# Nanobody mutations against an Acetobacter tropicalis flavin reductase family protein

Target sequence: MTTLTSDAFRHAMSHFATGVAVVTARGEDGEQGATISALSSVSLDPLMLLICLNRKSSTCRAIEQSGRFGVSILRQSQGAVALHFAGPAKDKQFDDYCVRQEDGLFFVCDALVQIGVEVV

Starting nanobody, numbered sequentially like the target: QVQLQESGGGLVAAGGSLRLSCAASGNLSSLRLVGWYRQAPGKERELVASITSRRYTRYADSVKGRFTISRDNAKNTVYLAMASLKPEDTAVYYCAASLYAIWAVNGDEQGLYQYWGQGTQVTVSS

This is the structural model for those sequences.
């Protein structure tokens, strides 16, 4: 049982292999979110995730401000959600697509996997 | 290897209070996520509360407002202060820790923890 954490994480990530995720964060300017296609499990020991965001994006800024973000790995059926969060920030309707946690993180409803991350 | 040792369990009357302690054998600041789990007889083990190294906290709905998780890095200890205890809180309470501040909101979050204590019994009498 000593490797179940790494194996469980590796198993979940193996289903993501060419999928899409939405990264979400709350910053000084409110809720932000962006579709990404560059999510990778970089390492199993230590556990490491790679995400790539435009440095000028409002989502990247919110992550820098709050130190925390959510990752929602989408189901194959959620292509419309992926397109929504790839679009302009003013069109993002978080109440219609997301569930909020009391700790300030929020995630895409019904996503395959919902992961919270604290930035080191 | 990090070892976790729980203490502070026992028998308490309904409405009473207890404080559980989880002492870590290593540097607690390297344990970026620490959680308290509980398992009642015949039930699955469930998250009670968790805290990150930057002190962001999460609580199960059933304990919000009654339980408080905290960490003291100088003492290498994480605490669970339990107030207004109910018979339904009767369980073995386990401390768990991860080197990573990554958690799962849906799914098997327990699998993300590398270290587990042996548990301490809390019994709340009616």
């Amino acid at each position: 049982m000593t490797t179940l954490t790494s194996d469980a994480f590796r198993h979940a990530m193996s289903h993501f292999a060419t999928g899409v995720a939405v990264v979400t964060a709350r910053g000084e300017d409110g809720e932000q979110g962006a579709t990404i296609s560059a999510l990778s499990s970089v390492s199993l020991d230590p556990l490491m995730l790679l995400i790539c965001l435009n440095r000028k994006s409002s989502t990247c800024r919110a992550i820098e401000q709050s130190g925390r973000f959510g990752v929602s790995i989408l189901r194959q059926s959620q292509g419309a959600v992926a397109l929504h969060f790839a679009g302009p920030a003013k069109d993002k309707q978080f109440d219609d697509y997301c569930v909020r946690q009391e700790d300030g993180l929020f995630f895409v409803c019904d996503a395959l996997v919902q992961i919270g991350v604290e930035v080191v | 290897q990090v070892q976790l040792q729980e203490s502070g369990g026992g028998l308490v009357a309904a409405g009473g209070s207890l404080r559980l302690s989880c002492a870590a054998s290593g540097n607690l600041s390297s344990l970026r996520l620490v959680g308290w789990y509980r398992q009642a007889p015949g039930k699955e083990r469930e998250l009670v509360a968790s805290i990150t190294s930057r002190r962001y906290t999460r609580y199960a709905d059933s304990v919000k407002g009654r339980f408080t998780i905290s960490r003291d890095n100088a003492k290498n200890t994480v605490y669970l202060a339990m107030a207004s205890l109910k018979p339904e809180d009767t369980a073995v309470y386990y401390c768990a820790a991860s080197l990573y501040a990554i958690w799962a909101v849906n799914g098997d979050e327990q699998g993300l923890y590398q270290y587990w204590g042996q548990g301490t019994q809390v019994t709340v009498s009616s």

All structures and effects here were computed, not measured.

## The rim of the interface

The first variant combined S53R and Q114D. The binder's Ser53, in CDR2, hydrogen-bonded to target Glu118, while its Gln114, in CDR3, had no steady partner. Predicted effect on binding: essentially none. Arg53 only grazed Glu118, and Asp114 brushed target Thr3 and Thr5, suggesting that the serine's bond was dispensable.

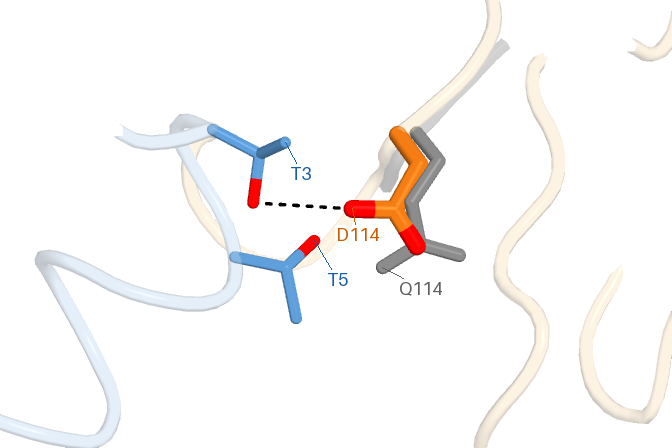
Q114D beside target Thr3 and Thr5, with the old side chain gray, the new one orange and target residues blue. These views use one predicted model apiece and draw its polar contacts as dashes; a bond that most other predictions lack is treated as absent in the text.

G111D replaced a CDR3 glycine that skimmed target Leu4 and Thr5. In summary, it was a neutral change in predicted binding. Asp111 merely brushed Thr5, probably too peripheral to matter.

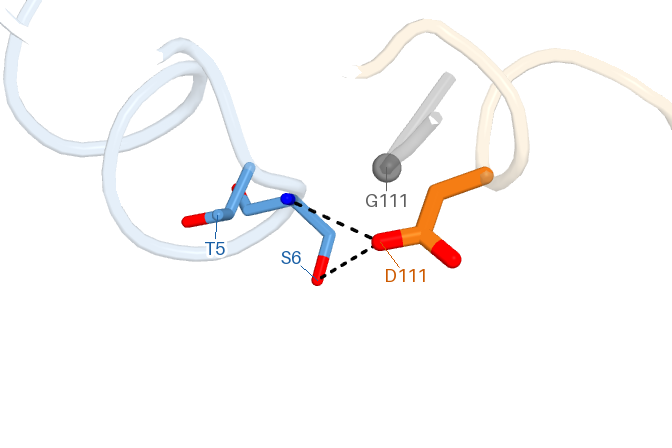
G111D near target Thr5 and Ser6.

## The CDR3 core

Next came T52L, Y100S and A104D. Thr52 hydrogen-bonded to target Glu118, Tyr100 lay against target Pro46 and Leu47 and bonded to the latter's backbone, and Ala104 grazed target Gln114. Versus the starting design, this variant was predicted to bind far worse. No reliable complex emerged. Losing a hydroxyl, losing a ring or adding charge could each have contributed.

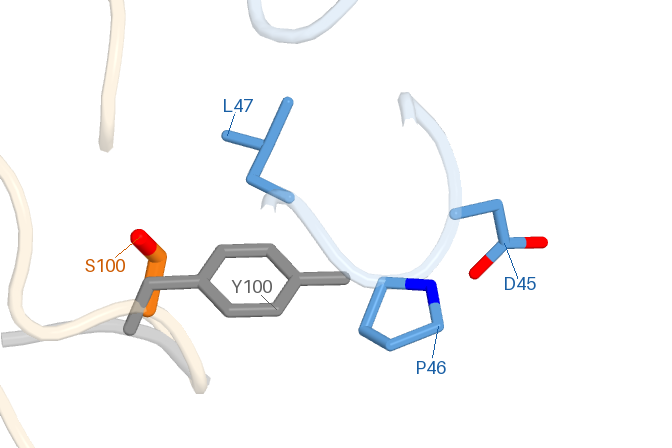
Y100S near target Pro46 and Leu47, with the designs superimposed.

T52N and W103Q changed the same threonine and a tryptophan that covered target Leu105, Gly116 and Val117, pairing backbones with Gly116. When both were introduced, predicted binding was greatly weakened. The binder's placement became uncertain. Glutamine would cover that nonpolar patch poorly, though Asn52 may have shared the blame.

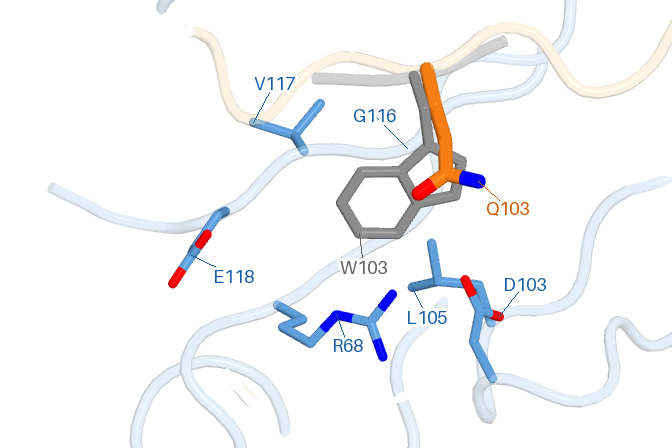
W103Q near target Leu105, Gly116 and Val117.

Y100F, W103Y and G111Y put new aromatics at the Leu47 contact, the Gly116 patch and the rim by target Thr5. The predicted effect was strongly unfavorable, with no dependable docking. Tyrosine may have been too small or polar to replace Trp103, but that change was not isolated.

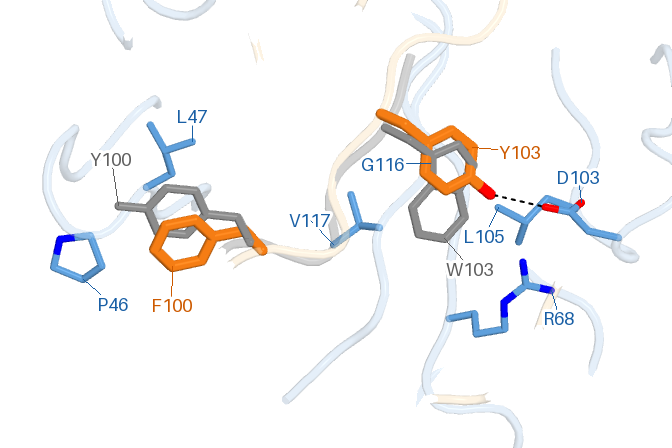
W103Y and Y100F near target Pro46, Leu47, Leu105 and Gly116.

Y100V and A104F replaced the tyrosine on target Pro46 and Leu47 and the alanine grazing target Gln114. The pair was a predicted improvement and became the best design so far. Val100 kept the Leu47 contact, Phe104 reached target Ala12, Val113 and Ile115, and binder Val105 settled against target Gln114. Filling that hydrophobic surface plausibly outweighed the tyrosine's lost hydrogen bond, although neither mutation was tested alone.

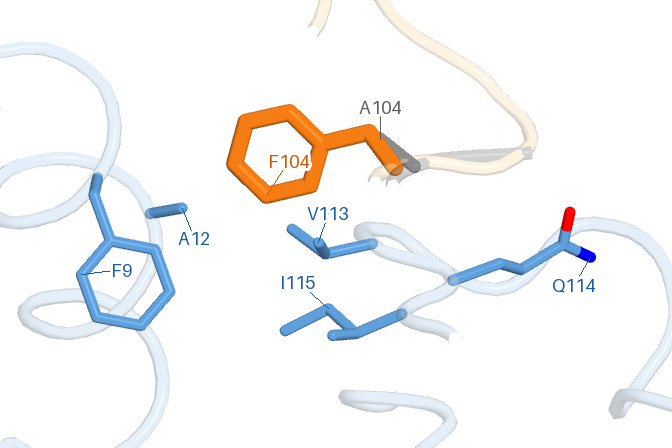
A104F among target Ala12, Val113 and Ile115.

N106K removed an asparagine that hydrogen-bonded to the backbone of target Ala111 and Gln114 and rested against Val113. Versus the best design so far, it was predicted to bind about equally well and was not kept. Lys106 only skimmed target Gln114, so those bonds may have added little over bonds to water.

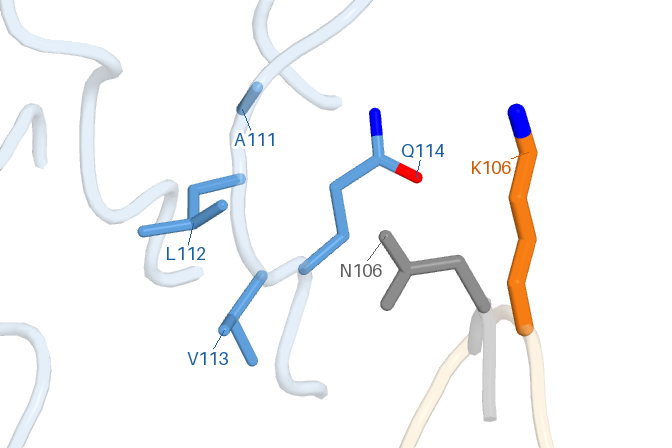
N106K beside target Ala111, Val113 and Gln114.

## CDR2 and the neighboring CDR3 strand

Y56L changed a CDR2 tyrosine lying against target Arg68 and Glu118. When it was introduced, predicted binding improved, and it was carried forward. Leu56 touched target Arg68 and Asp103, while the backbone of binder Arg54 gained a hydrogen bond to Arg68. The smaller side chain may have let the loop sit more snugly.

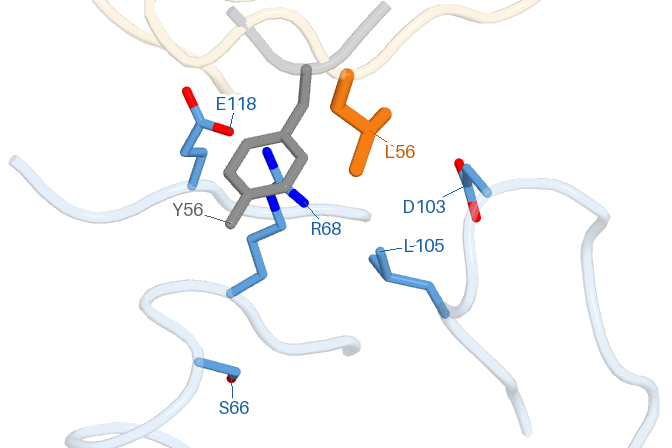
Y56L near target Arg68, Asp103 and Glu118.

R54W and V105H followed. Arg54 hydrogen-bonded to target Arg68, Glu118 and Val119, while Val105 touched target Phe107 and paired backbones with target Gln114. The predicted effect was strongly unfavorable, and no trustworthy complex formed. Tryptophan could not have matched arginine's charge and flexible reach, and histidine may have suited the Phe107 contact poorly.

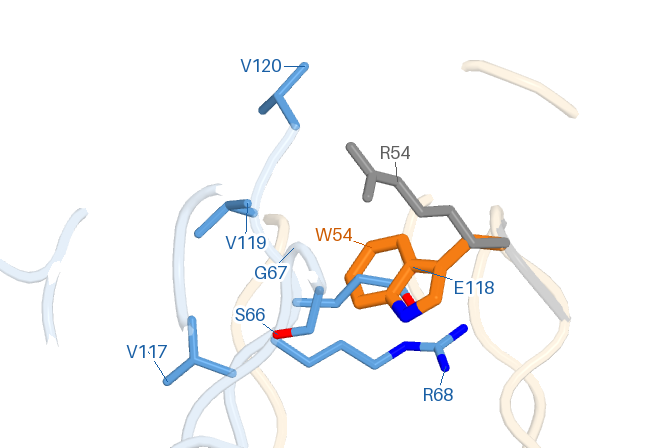
R54W near target Arg68, Glu118 and Val119, with the designs superimposed.

Another variant carried R55Q, V100I and W103F. Arg55 brushed target Arg68, Val100 touched target Leu47, and Trp103 spanned target Leu105 and Gly116 through Glu118. Together they were a large predicted setback, leaving the binding mode unresolved. Shrinking the tryptophan's ring was again a suspect, without proof.

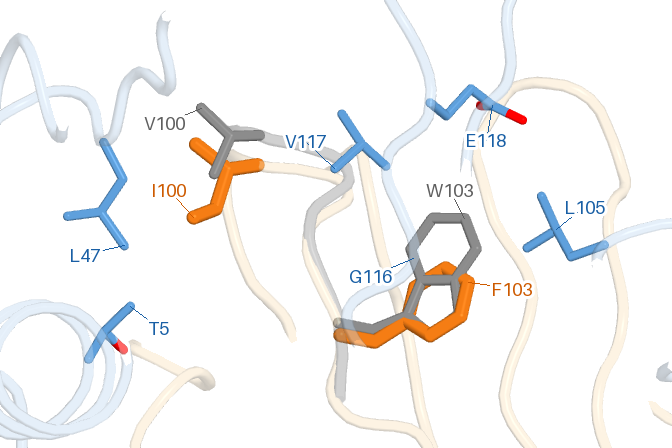
W103F and V100I near target Leu47, Leu105, Gly116 and Val117.

R55W, G107K and Y115K changed the arginine brushing target Arg68 and two CDR3 residues without steady contacts. This variant was predicted to bind better than the best design so far and replaced it. Of the new residues, only Lys107 engaged the target, lying against Val113. Binder Arg54 gained a hydrogen bond to the backbone of target Gly67, as did binder Asn106 to that of Ala111 and Leu112. Lysine's long aliphatic stem may have helped, as may removing a positive charge near Arg68, but the credit could not be divided.

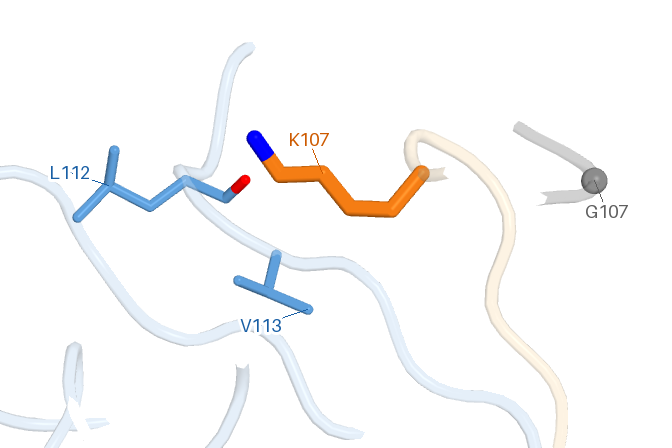
G107K beside target Leu112 and Val113, with the designs superimposed.

R58N replaced a CDR2 arginine that only grazed target Asp103. With it introduced, predicted binding was greatly weakened. Asn58 still grazed Asp103, and binder Val105 added a contact with target Gln101, so the contacts did not explain the drop. Arginine may have supplied longer-range attraction to the acidic Glu102–Asp103 loop, or supported CDR2's shape.

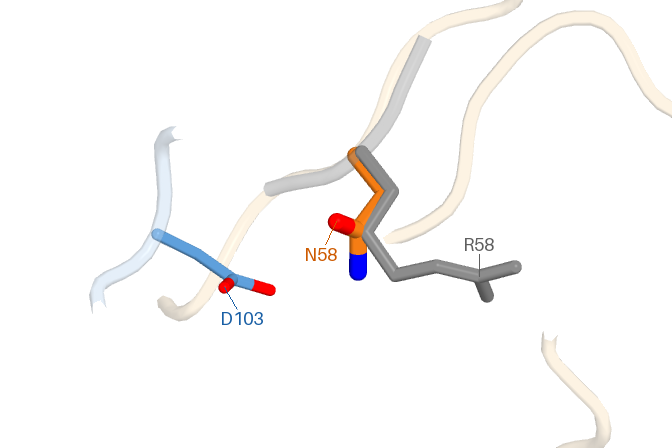
R58N near target Asp103.

R58Y and W103A changed that arginine again, along with the tryptophan over target Leu105 and Gly116. The predicted effect was strongly unfavorable, and the binder could not be placed reliably. Alanine would leave the patch bare, but replacing Arg58 had already been costly by itself.

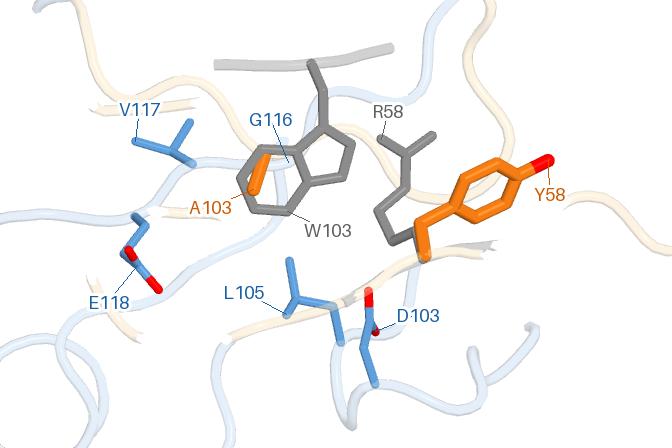
W103A and R58Y near target Asp103, Leu105 and Gly116, with the designs superimposed.

L56I, A101E and Q114T came together. Leu56 touched target Arg68 and Asp103, Ala101 paired backbones with target Glu118, and binder Gln114 now rested on target Thr5. The result was a large predicted setback with no credible complex. A glutamate placed against Glu118 would invite crowding and repulsion, making it the likeliest culprit.

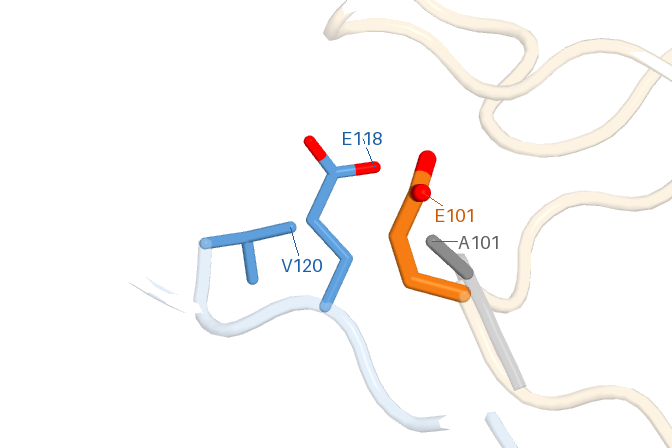
A101E beside target Glu118 and Val120.

## Side chains along the paired backbones

V105I enlarged the valine touching target Phe107 and Gln114. It was predicted to bind about as well as the best design so far and was not adopted. Ile105 kept those contacts and the backbone pairing and reached target Gln101, while binder Ile102 picked up target Phe9. There seemed to be room for another methyl group but little reward.

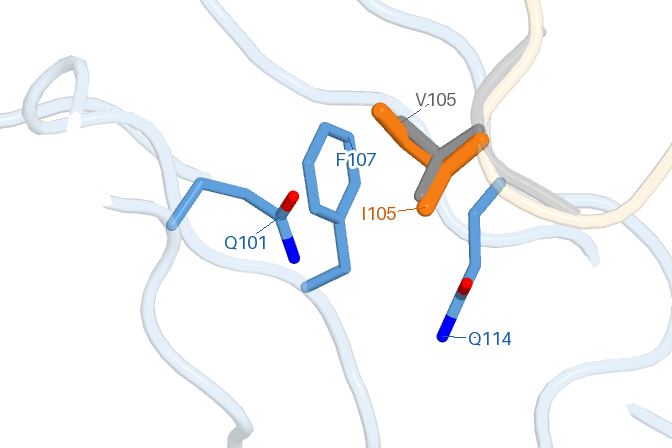
V105I among target Gln101, Phe107 and Gln114.

R54V and I102S came next. Arg54 by now bonded to the backbone of target Ser66, Gly67 and Val119, despite the like charge of nearby Arg68, and Ile102 touched target Leu47 and Val117. With both introduced, predicted binding was greatly weakened, and no convincing arrangement remained. Valine cannot make side-chain hydrogen bonds and serine offers little nonpolar surface, so either could have been responsible.

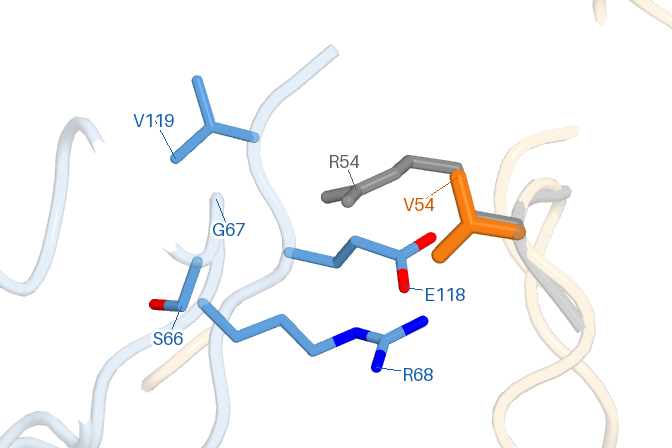
R54V near target Ser66, Gly67 and Val119, with the designs superimposed.

S53G, V100L and V105M altered the serine now just grazing target Glu118 and the valines on target Leu47 and Phe107. The predicted effect was unfavorable. Leu100 and Met105 kept their partners, with Met105 adding target Gln101 and binder Ile102 adding Phe9. However, binder Arg32 left target Val120, and binder Arg54 lost its bonds to Ser66 and Gly67. Glycine may have loosened CDR2, or the larger side chains may have shifted the binder.

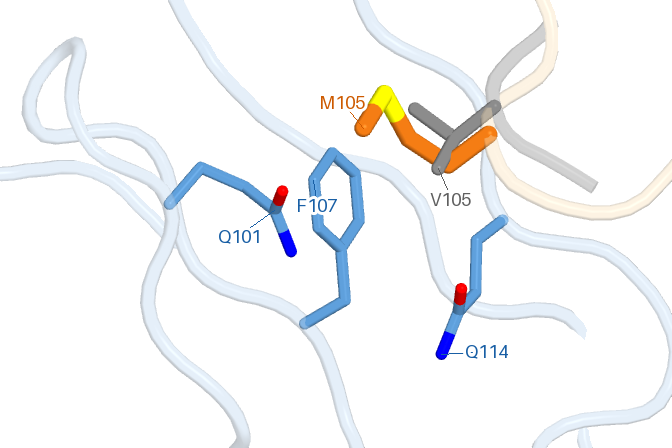
V105M among target Gln101, Phe107 and Gln114.

T57N, I102F and K107I replaced a threonine skimming target Asp103, the isoleucine on target Leu47 and Val117, and the lysine on target Val113. In summary, they were a large predicted setback. Phe102 added target Phe9 and Ile115, Ile107 stayed on Val113, and Asn57 had no steady partner. Meanwhile binder Arg54 lost its bonds to target Ser66, Gly67 and Arg68. The bulkier ring may have displaced CDR2, though the other mutations could have contributed.

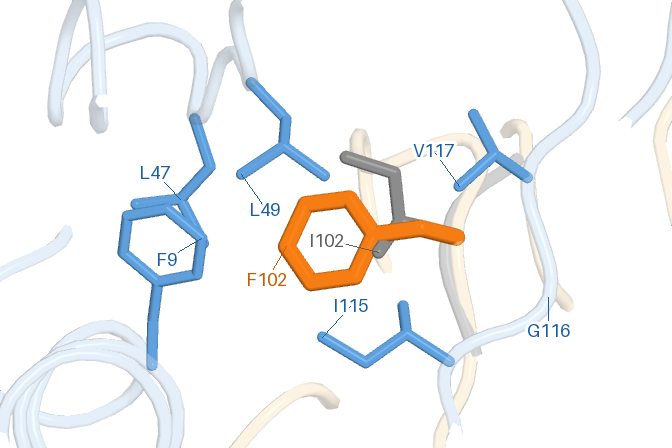
I102F among target Phe9, Leu47, Ile115 and Val117.

## What this target wants

The best design overall carried R55W, Y56L, Y100V, A104F, G107K and Y115K. It had a confidently modelled interface and was predicted to bind far better than the start.

Its sequence: QVQLQESGGGLVAAGGSLRLSCAASGNLSSLRLVGWYRQAPGKERELVASITSRWLTRYADSVKGRFTISRDNAKNTVYLAMASLKPEDTAVYYCAASLVAIWFVNKDEQGLYQKWGQGTQVTVSS

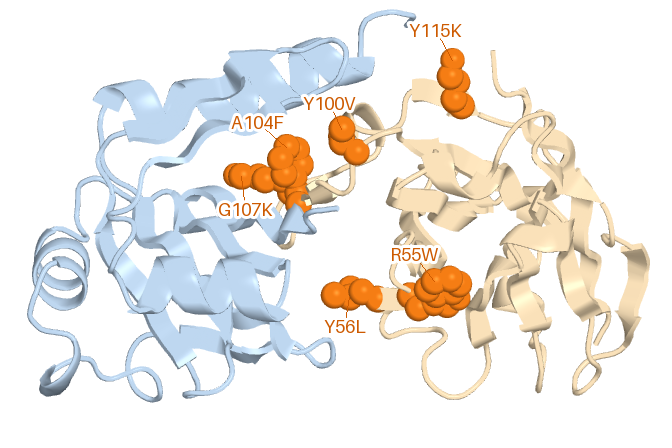
The whole final complex, with the target pale blue, the binder pale orange and the mutated side chains as orange spheres.

The predictions favored a CDR3 that paired its backbone, through Ala101, Trp103 and Val105, with the target's Gln114–Glu118 strand. Around that pairing they favored a small residue at binder position 101, aliphatics at 100 and 102, valine or isoleucine at 105, and phenylalanine at 104 against target Ala12 and Ile115. Every variant lacking Trp103 fared far worse, although it was never changed alone.

In CDR2, they favored Thr52 bonding to target Glu118, Arg54 reaching the backbone at Ser66, Gly67 and Val119, leucine over tyrosine at 56, and Arg58 despite its faint contact. Framework Lys64 formed a salt bridge with target Glu102 but went untested. Binder positions 106 and 111 tolerated the charged residues tried.

The changes to avoid, judging mostly from combined mutations, were polar residues in the hydrophobic CDR3 core, an acid facing target Glu118, and added bulk that came at the expense of Arg54's hydrogen bonds.